# Designing a minibinder for a metal-dependent phosphohydrolase

The target is a metal-dependent phosphohydrolase from *Mesorhizobium soli*, possibly a single domain of the full protein.

Target sequence: MTLFEKALSIALAAHLGQIGHDGREYVRHVLRVAAAVSSANEELIALLHDVPEKSNVTIDQLRAEGFPFQVVDAVDALTRRDQEDYLEFVKRAASNPSALPVKIADLRDNLAATEGTEGAEKYERALQLLGIEPNPNVNSRSR

Starting binder: QKKSKLKKQIIKALLKFFKRFFAHNSKKSERYDKMKEEFEKLFDDDDDDITVDDLFDIYEKYKK

Modelled complex:
């Protein structure tokens, strides 16, 4: 079993029965984020990025699975702490070079899934904080 | 290209994962084979139009 297959299996099991912003299976969001990143490590990070936050699988358990330390450290950076301010979390996650591309893809997917709702504002603010366009193929009006 | 390569990895891993929900009897094994065939047709038809949601929609079609 490759590391990619292992990460995907963990994510599919961890997110079973969870519902995303669009009312569909949450793991669809996870897979779209994985499809939006470039490197093999980024793909692993993307597949695992919400596993500790949304399941009983811990960072320590991910370390025991044999993923590279860089991957697990990035997943840890992408896991919001108790009582952590959201924009402070975004800044902290973005400071990890391996987590940054995954966080951008995550924000873009969440923004797309909440477009036209009040929920979109927090993702817009997070992308603006990072100086990132929401989606390079779908530009907001520049005015 | 890169998007096409990641799609193939996702499809292969999803097929292995989904197989565990079909492997209980010969009738379910037949539905898995039909789902697999439909997944494989997506490889042949178009590299850029296939989404994660398309893959799950196919799975749901054959899961029932």

All structures and changes in binding described here come from computation, and none has been confirmed by measurement.

## Binder helices 1 and 3

The first candidate carries A13G+F56E, and predicted binding is reduced. The mutations remove a methyl group from binder helix 1 and replace an aromatic ring on helix 3 with an acid. Neither this candidate nor the starting design can be placed reliably on the target, so no contact explains the loss. The starting design remains the template, the best design so far, on which each candidate is built.

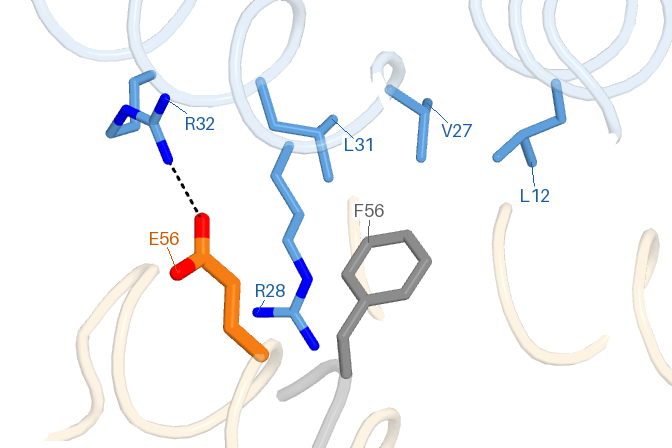
F56E near target Leu12, Val27, Arg28, Leu31 and Arg32, with the old side chain gray, the new one orange and target residues blue. Dashes in these pictures mark polar contacts in a single prediction; only those that persist from model to model count as bonds in the text.

D53E+F56E is also disfavored by the calculation. Both mutations sit on helix 3, and the first lengthens an acidic side chain without altering its charge. The binding mode is still uncertain, although F56E is common to both setbacks.

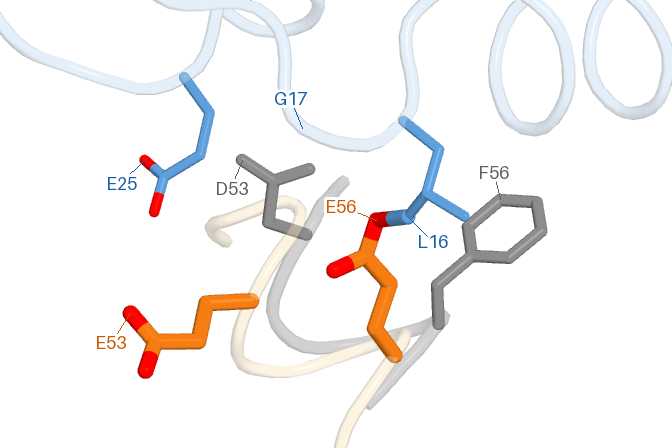
D53E+F56E with target Leu16, Gly17 and Glu25, the old binder overlaid on the new pose.

With K16V, predicted binding is essentially unchanged. Helix 1 trades a long, positive side chain for a short, branched one, but the binder still finds no definite position. The template keeps Lys16.

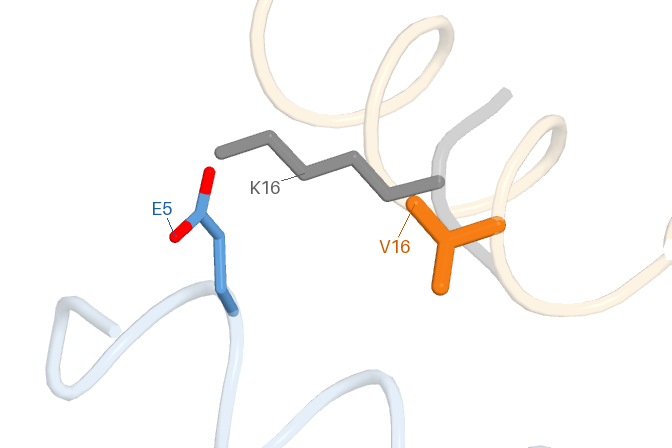
K16V beside target Glu5.

D53A makes little difference to predicted binding and is not adopted. Without a settled interface, removing this helix 3 charge says little about what it could offer a docked binder.

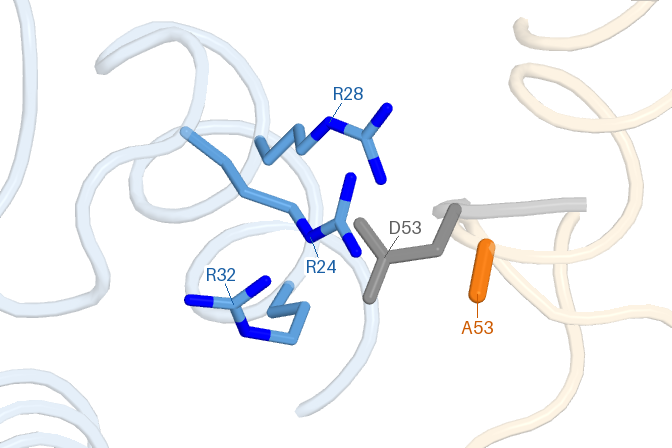
D53A with target Arg24, Arg28 and Arg32.

L6K leaves predicted binding about where it was. A charge replaces a hydrophobic side chain early in helix 1, the placement stays unresolved, and Leu6 is retained.

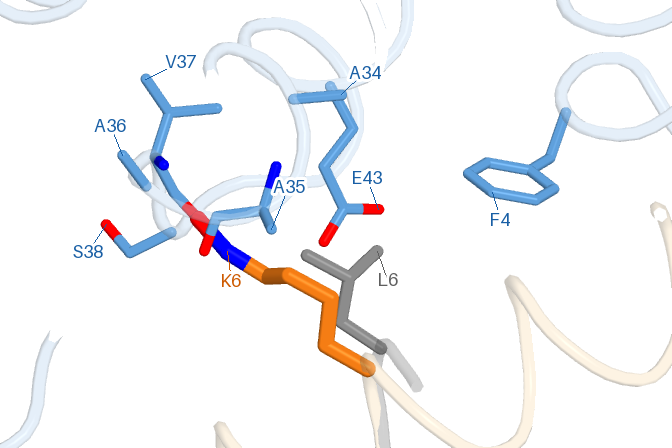
L6K among target Phe4, Ala34 through Ser38, and Glu43.

L14R+D53G is predicted to impair binding. Arginine puts a charge in place of a helix 1 leucine, while glycine may loosen helix 3. Either could be responsible, and there are no dependable contacts to decide between them.

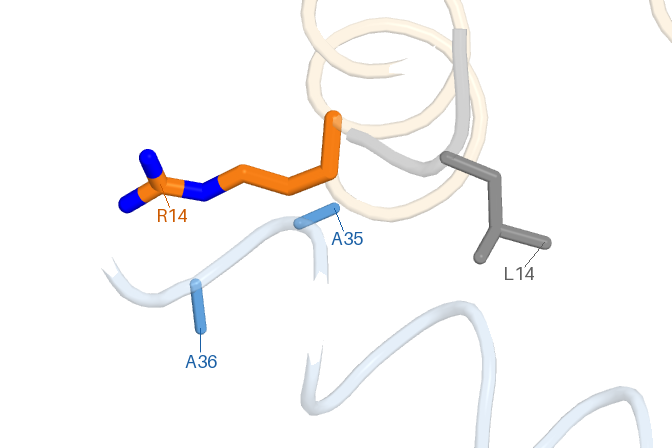
L14R near target Ala35 and Ala36, the old binder overlaid on the new pose.

For F56Q, predicted binding is reduced. The complex remains ill defined, but this single mutation is informative: glutamine is polar and uncharged, which suggests that losing the binder's phenylalanine is costly even when no charge is added.

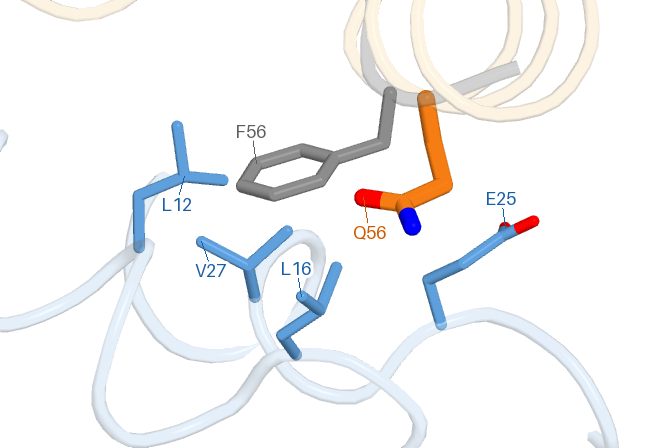
F56Q with target Leu12, Leu16, Glu25 and Val27, the old binder overlaid on the new pose.

F17W is predicted to improve binding, and it becomes the new template. For the first time the binder has a well-defined position, with Trp17 on helix 1 resting against the target's helical Leu12 and Ala13. The larger indole ring plausibly covers enough of this nonpolar surface to favor one orientation.

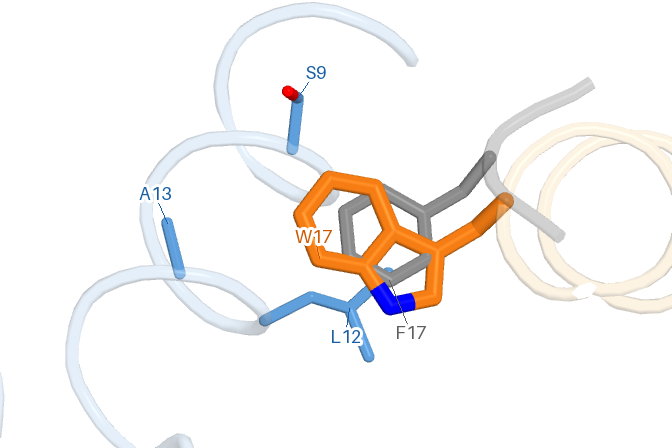
F17W with target Ser9, Leu12 and Ala13.

## The face of helix 3

On the Trp17 template, F56E sharply reduces predicted binding. The binder's Phe56 had been lying against target Val27, Arg28 and Leu31, and with glutamate the defined binding mode disappears. Valine, leucine and the hydrocarbon stem of arginine all suit an aromatic ring, whereas a carboxylate would be costly to bury among them.

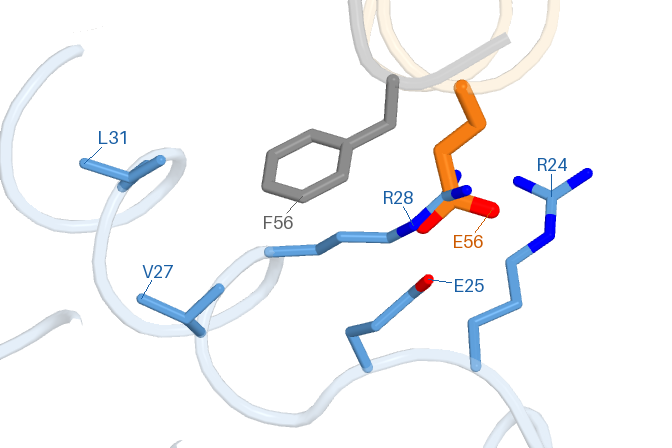
F56E with target Arg24, Glu25, Val27, Arg28 and Leu31, the variant overlaid on the earlier design's pose.

E60G is disfavored by the calculation, so Glu60 stays. This binder glutamate sits close to target Glu25, and removing a like charge might seem helpful, yet the placement becomes unreliable. That contact does not explain the result. Glycine's flexibility may weaken helix 3, outweighing any relief from repulsion.

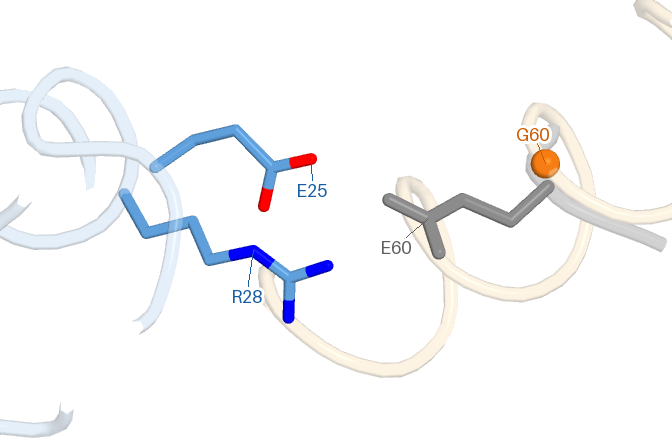
E60G beside target Glu25 and Arg28.

## Where the two helices meet the target

With A13G+L14M, predicted binding is improved, and both mutations enter the template. The binder's Ala13 had leaned on target Leu8, which Gly13 only grazes. Leu14 had contacted target Leu31, and the longer, more flexible Met14 reaches Leu12 as well. Elsewhere, binder Asp57 loses its salt bridge to target Arg28. Wider hydrophobic coverage may account for the gain, but neither mutation is tested alone, so neither can take the credit.

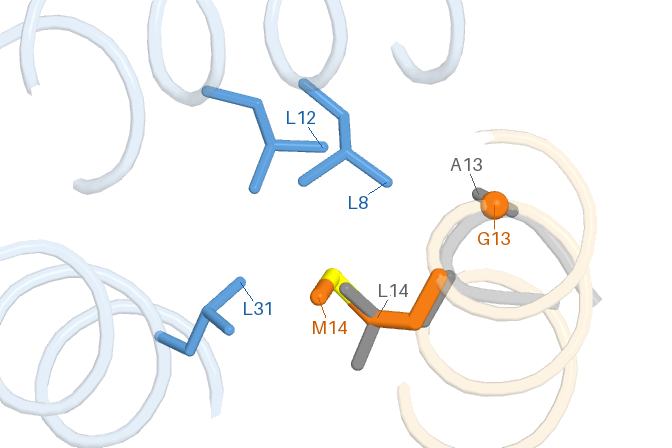
A13G+L14M with target Leu8, Leu12 and Leu31.

F56E on this template is predicted to impair binding severely. Phe56 now touches target Glu25 along with Val27, Arg28 and Leu31, and its replacement again leaves the binder without a clear position. The changes on helix 1 do not make up for the missing ring.

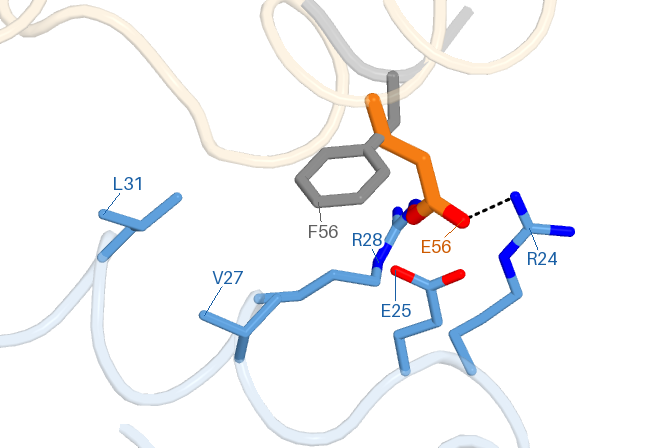
F56E with target Arg24, Glu25, Val27, Arg28 and Leu31.

K3Y+V52D is strongly disfavored by the calculation. The binder's Lys3 has no consistent partner on the target, whereas Val52 nestles against target Arg28, Leu31 and Arg32. The candidate no longer docks convincingly. V52D is the likelier cause, though it is not isolated: despite the nearby arginines, this site seems to offer their nonpolar stems and a leucine, a poor setting for a short acid.

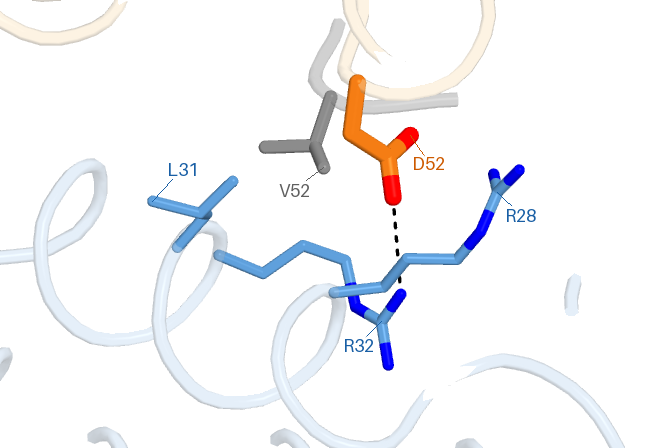
V52D with target Arg28, Leu31 and Arg32.

## The ends of the binder

K63M improves predicted binding and is carried forward. Neither lysine nor methionine at this position, near the end of helix 3, makes a lasting contact with the target, so the effect appears indirect. Binder Lys16 gains packing and a salt bridge with target Glu5, and Trp17 extends onto target Ser9. Meanwhile, Met14 loses its close packing with target Leu12 and Leu31, and Val52 loses contact with Arg28. Why a distant mutation should rearrange these contacts is unclear.

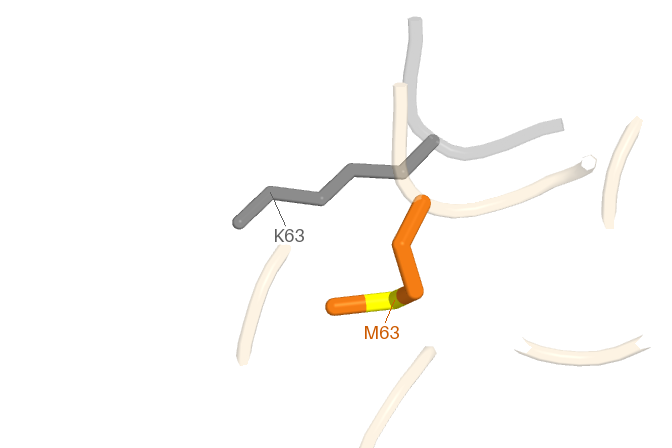
K63M, the old binder overlaid on the new pose, with no target residue near enough to draw.

L6F is favored by the calculation and joins the template. The binder's Leu6 already contacts target Phe4, Ala35 and Glu43, and phenylalanine keeps these while adding Ala34. Binder Ile10 also settles against target Leu8. The small alanines probably leave room for a broad ring, with Phe4 as an aromatic neighbor. L6K had little effect earlier, perhaps because that template had no defined interface to disrupt.

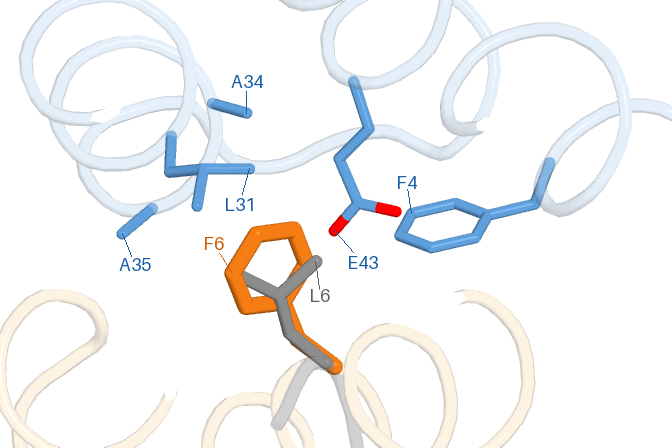
L6F with target Phe4, Leu31, Ala34, Ala35 and Glu43.

## The middle of the interface

With F56E on the Phe6 template, predicted binding is again greatly reduced. The ring's contacts with target Glu25, Val27, Arg28 and Leu31 give way to an uncertain complex. Even with more packing along helix 1, the binder appears to depend on this helix 3 anchor.

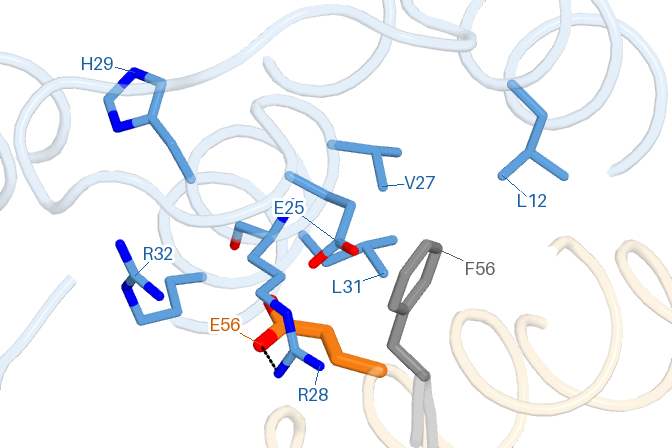
F56E with target Leu12, Glu25, Val27, Arg28, His29, Leu31 and Arg32.

K12P causes a large drop in predicted binding. The binder's Lys12 forms a salt bridge with target Glu5, and the proline variant has no trustworthy placement. Proline removes the charge and also lacks the backbone NH needed for helical hydrogen bonding. It may therefore distort helix 1, so the loss cannot be assigned to the salt bridge alone.

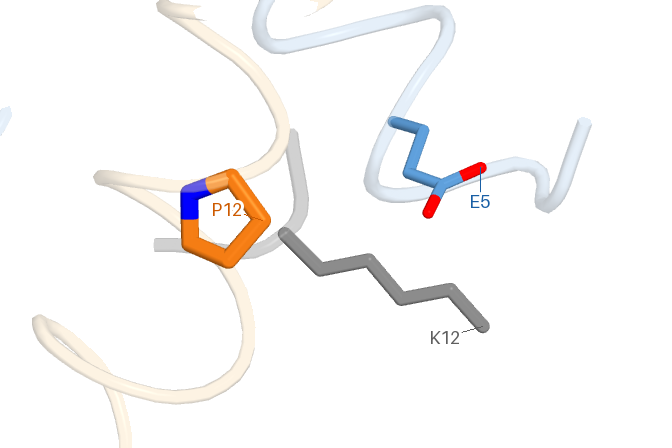
K12P beside target Glu5.

M14Y is predicted to impair binding substantially and is set aside. The binder's Met14 only brushes target Leu8 and Leu31, while tyrosine presses against both, reaches Phe4 and hydrogen bonds to the Leu31 backbone. However, the binder shifts, and its Phe6 loses contact with target Phe4, Ala34 and Glu43. The rigid ring seems to win its own contacts at the expense of a better overall fit.

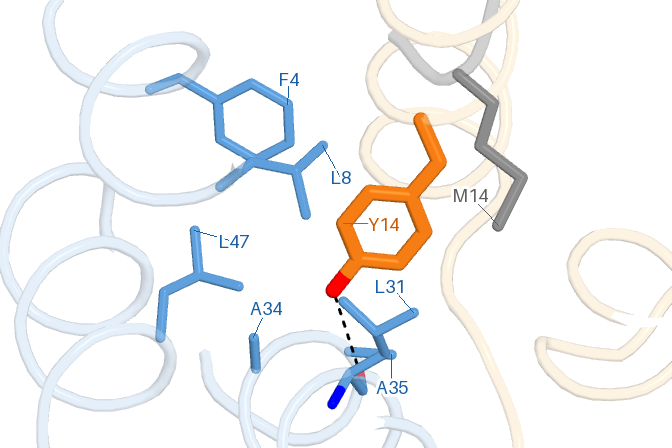
M14Y with target Phe4, Leu8, Leu31, Ala34, Ala35 and Leu47, the old binder overlaid on the new pose.

## What this target wants from a binder

The best design combines L6F+A13G+L14M+F17W+K63M. Its predicted binding is greatly improved over the start, and its interface is modelled with confidence.

Final binder: QKKSKFKKQIIKGMLKWFKRFFAHNSKKSERYDKMKEEFEKLFDDDDDDITVDDLFDIYEKYMK

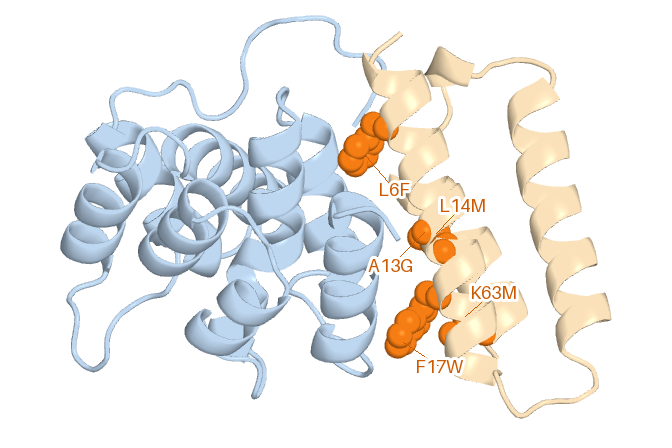
The final complex, with the target pale blue, the binder pale orange and side chains that differ from the start as orange spheres.

The predictions favor aromatic anchors on a largely helical target surface. Binder Phe6 covers target Phe4, Ala34, Ala35 and Glu43. Trp17 lies over target Ser9, Leu12 and Ala13, and Phe56 over Glu25, Val27, Arg28 and Leu31. Nonpolar packing fills in around them, with binder Ile10 on target Phe4 and Leu8, Val52 on Leu31 and Arg32, and Tyr59 on Leu12. Position 14 appears to suit a flexible hydrophobic side chain, while Met63 helps for reasons the contacts leave open.

Complementary charges border this core in the final model. Binder Lys12 and Lys16 pair with target Glu5. Binder Asp53, Asp57 and Glu60 form salt bridges with target Arg28, and Asp53 also reaches Arg32. Support for these individual pairs is weaker than for the anchors, since K16V and D53A changed little when tried before the binder had a defined position.

The calculations argue against glutamate or glutamine at binder position 56, proline at 12, tyrosine at 14, glycine at 60 and probably an acid at 52. They favor keeping both contact helices intact and adding bulk only where it leaves the existing anchors in place.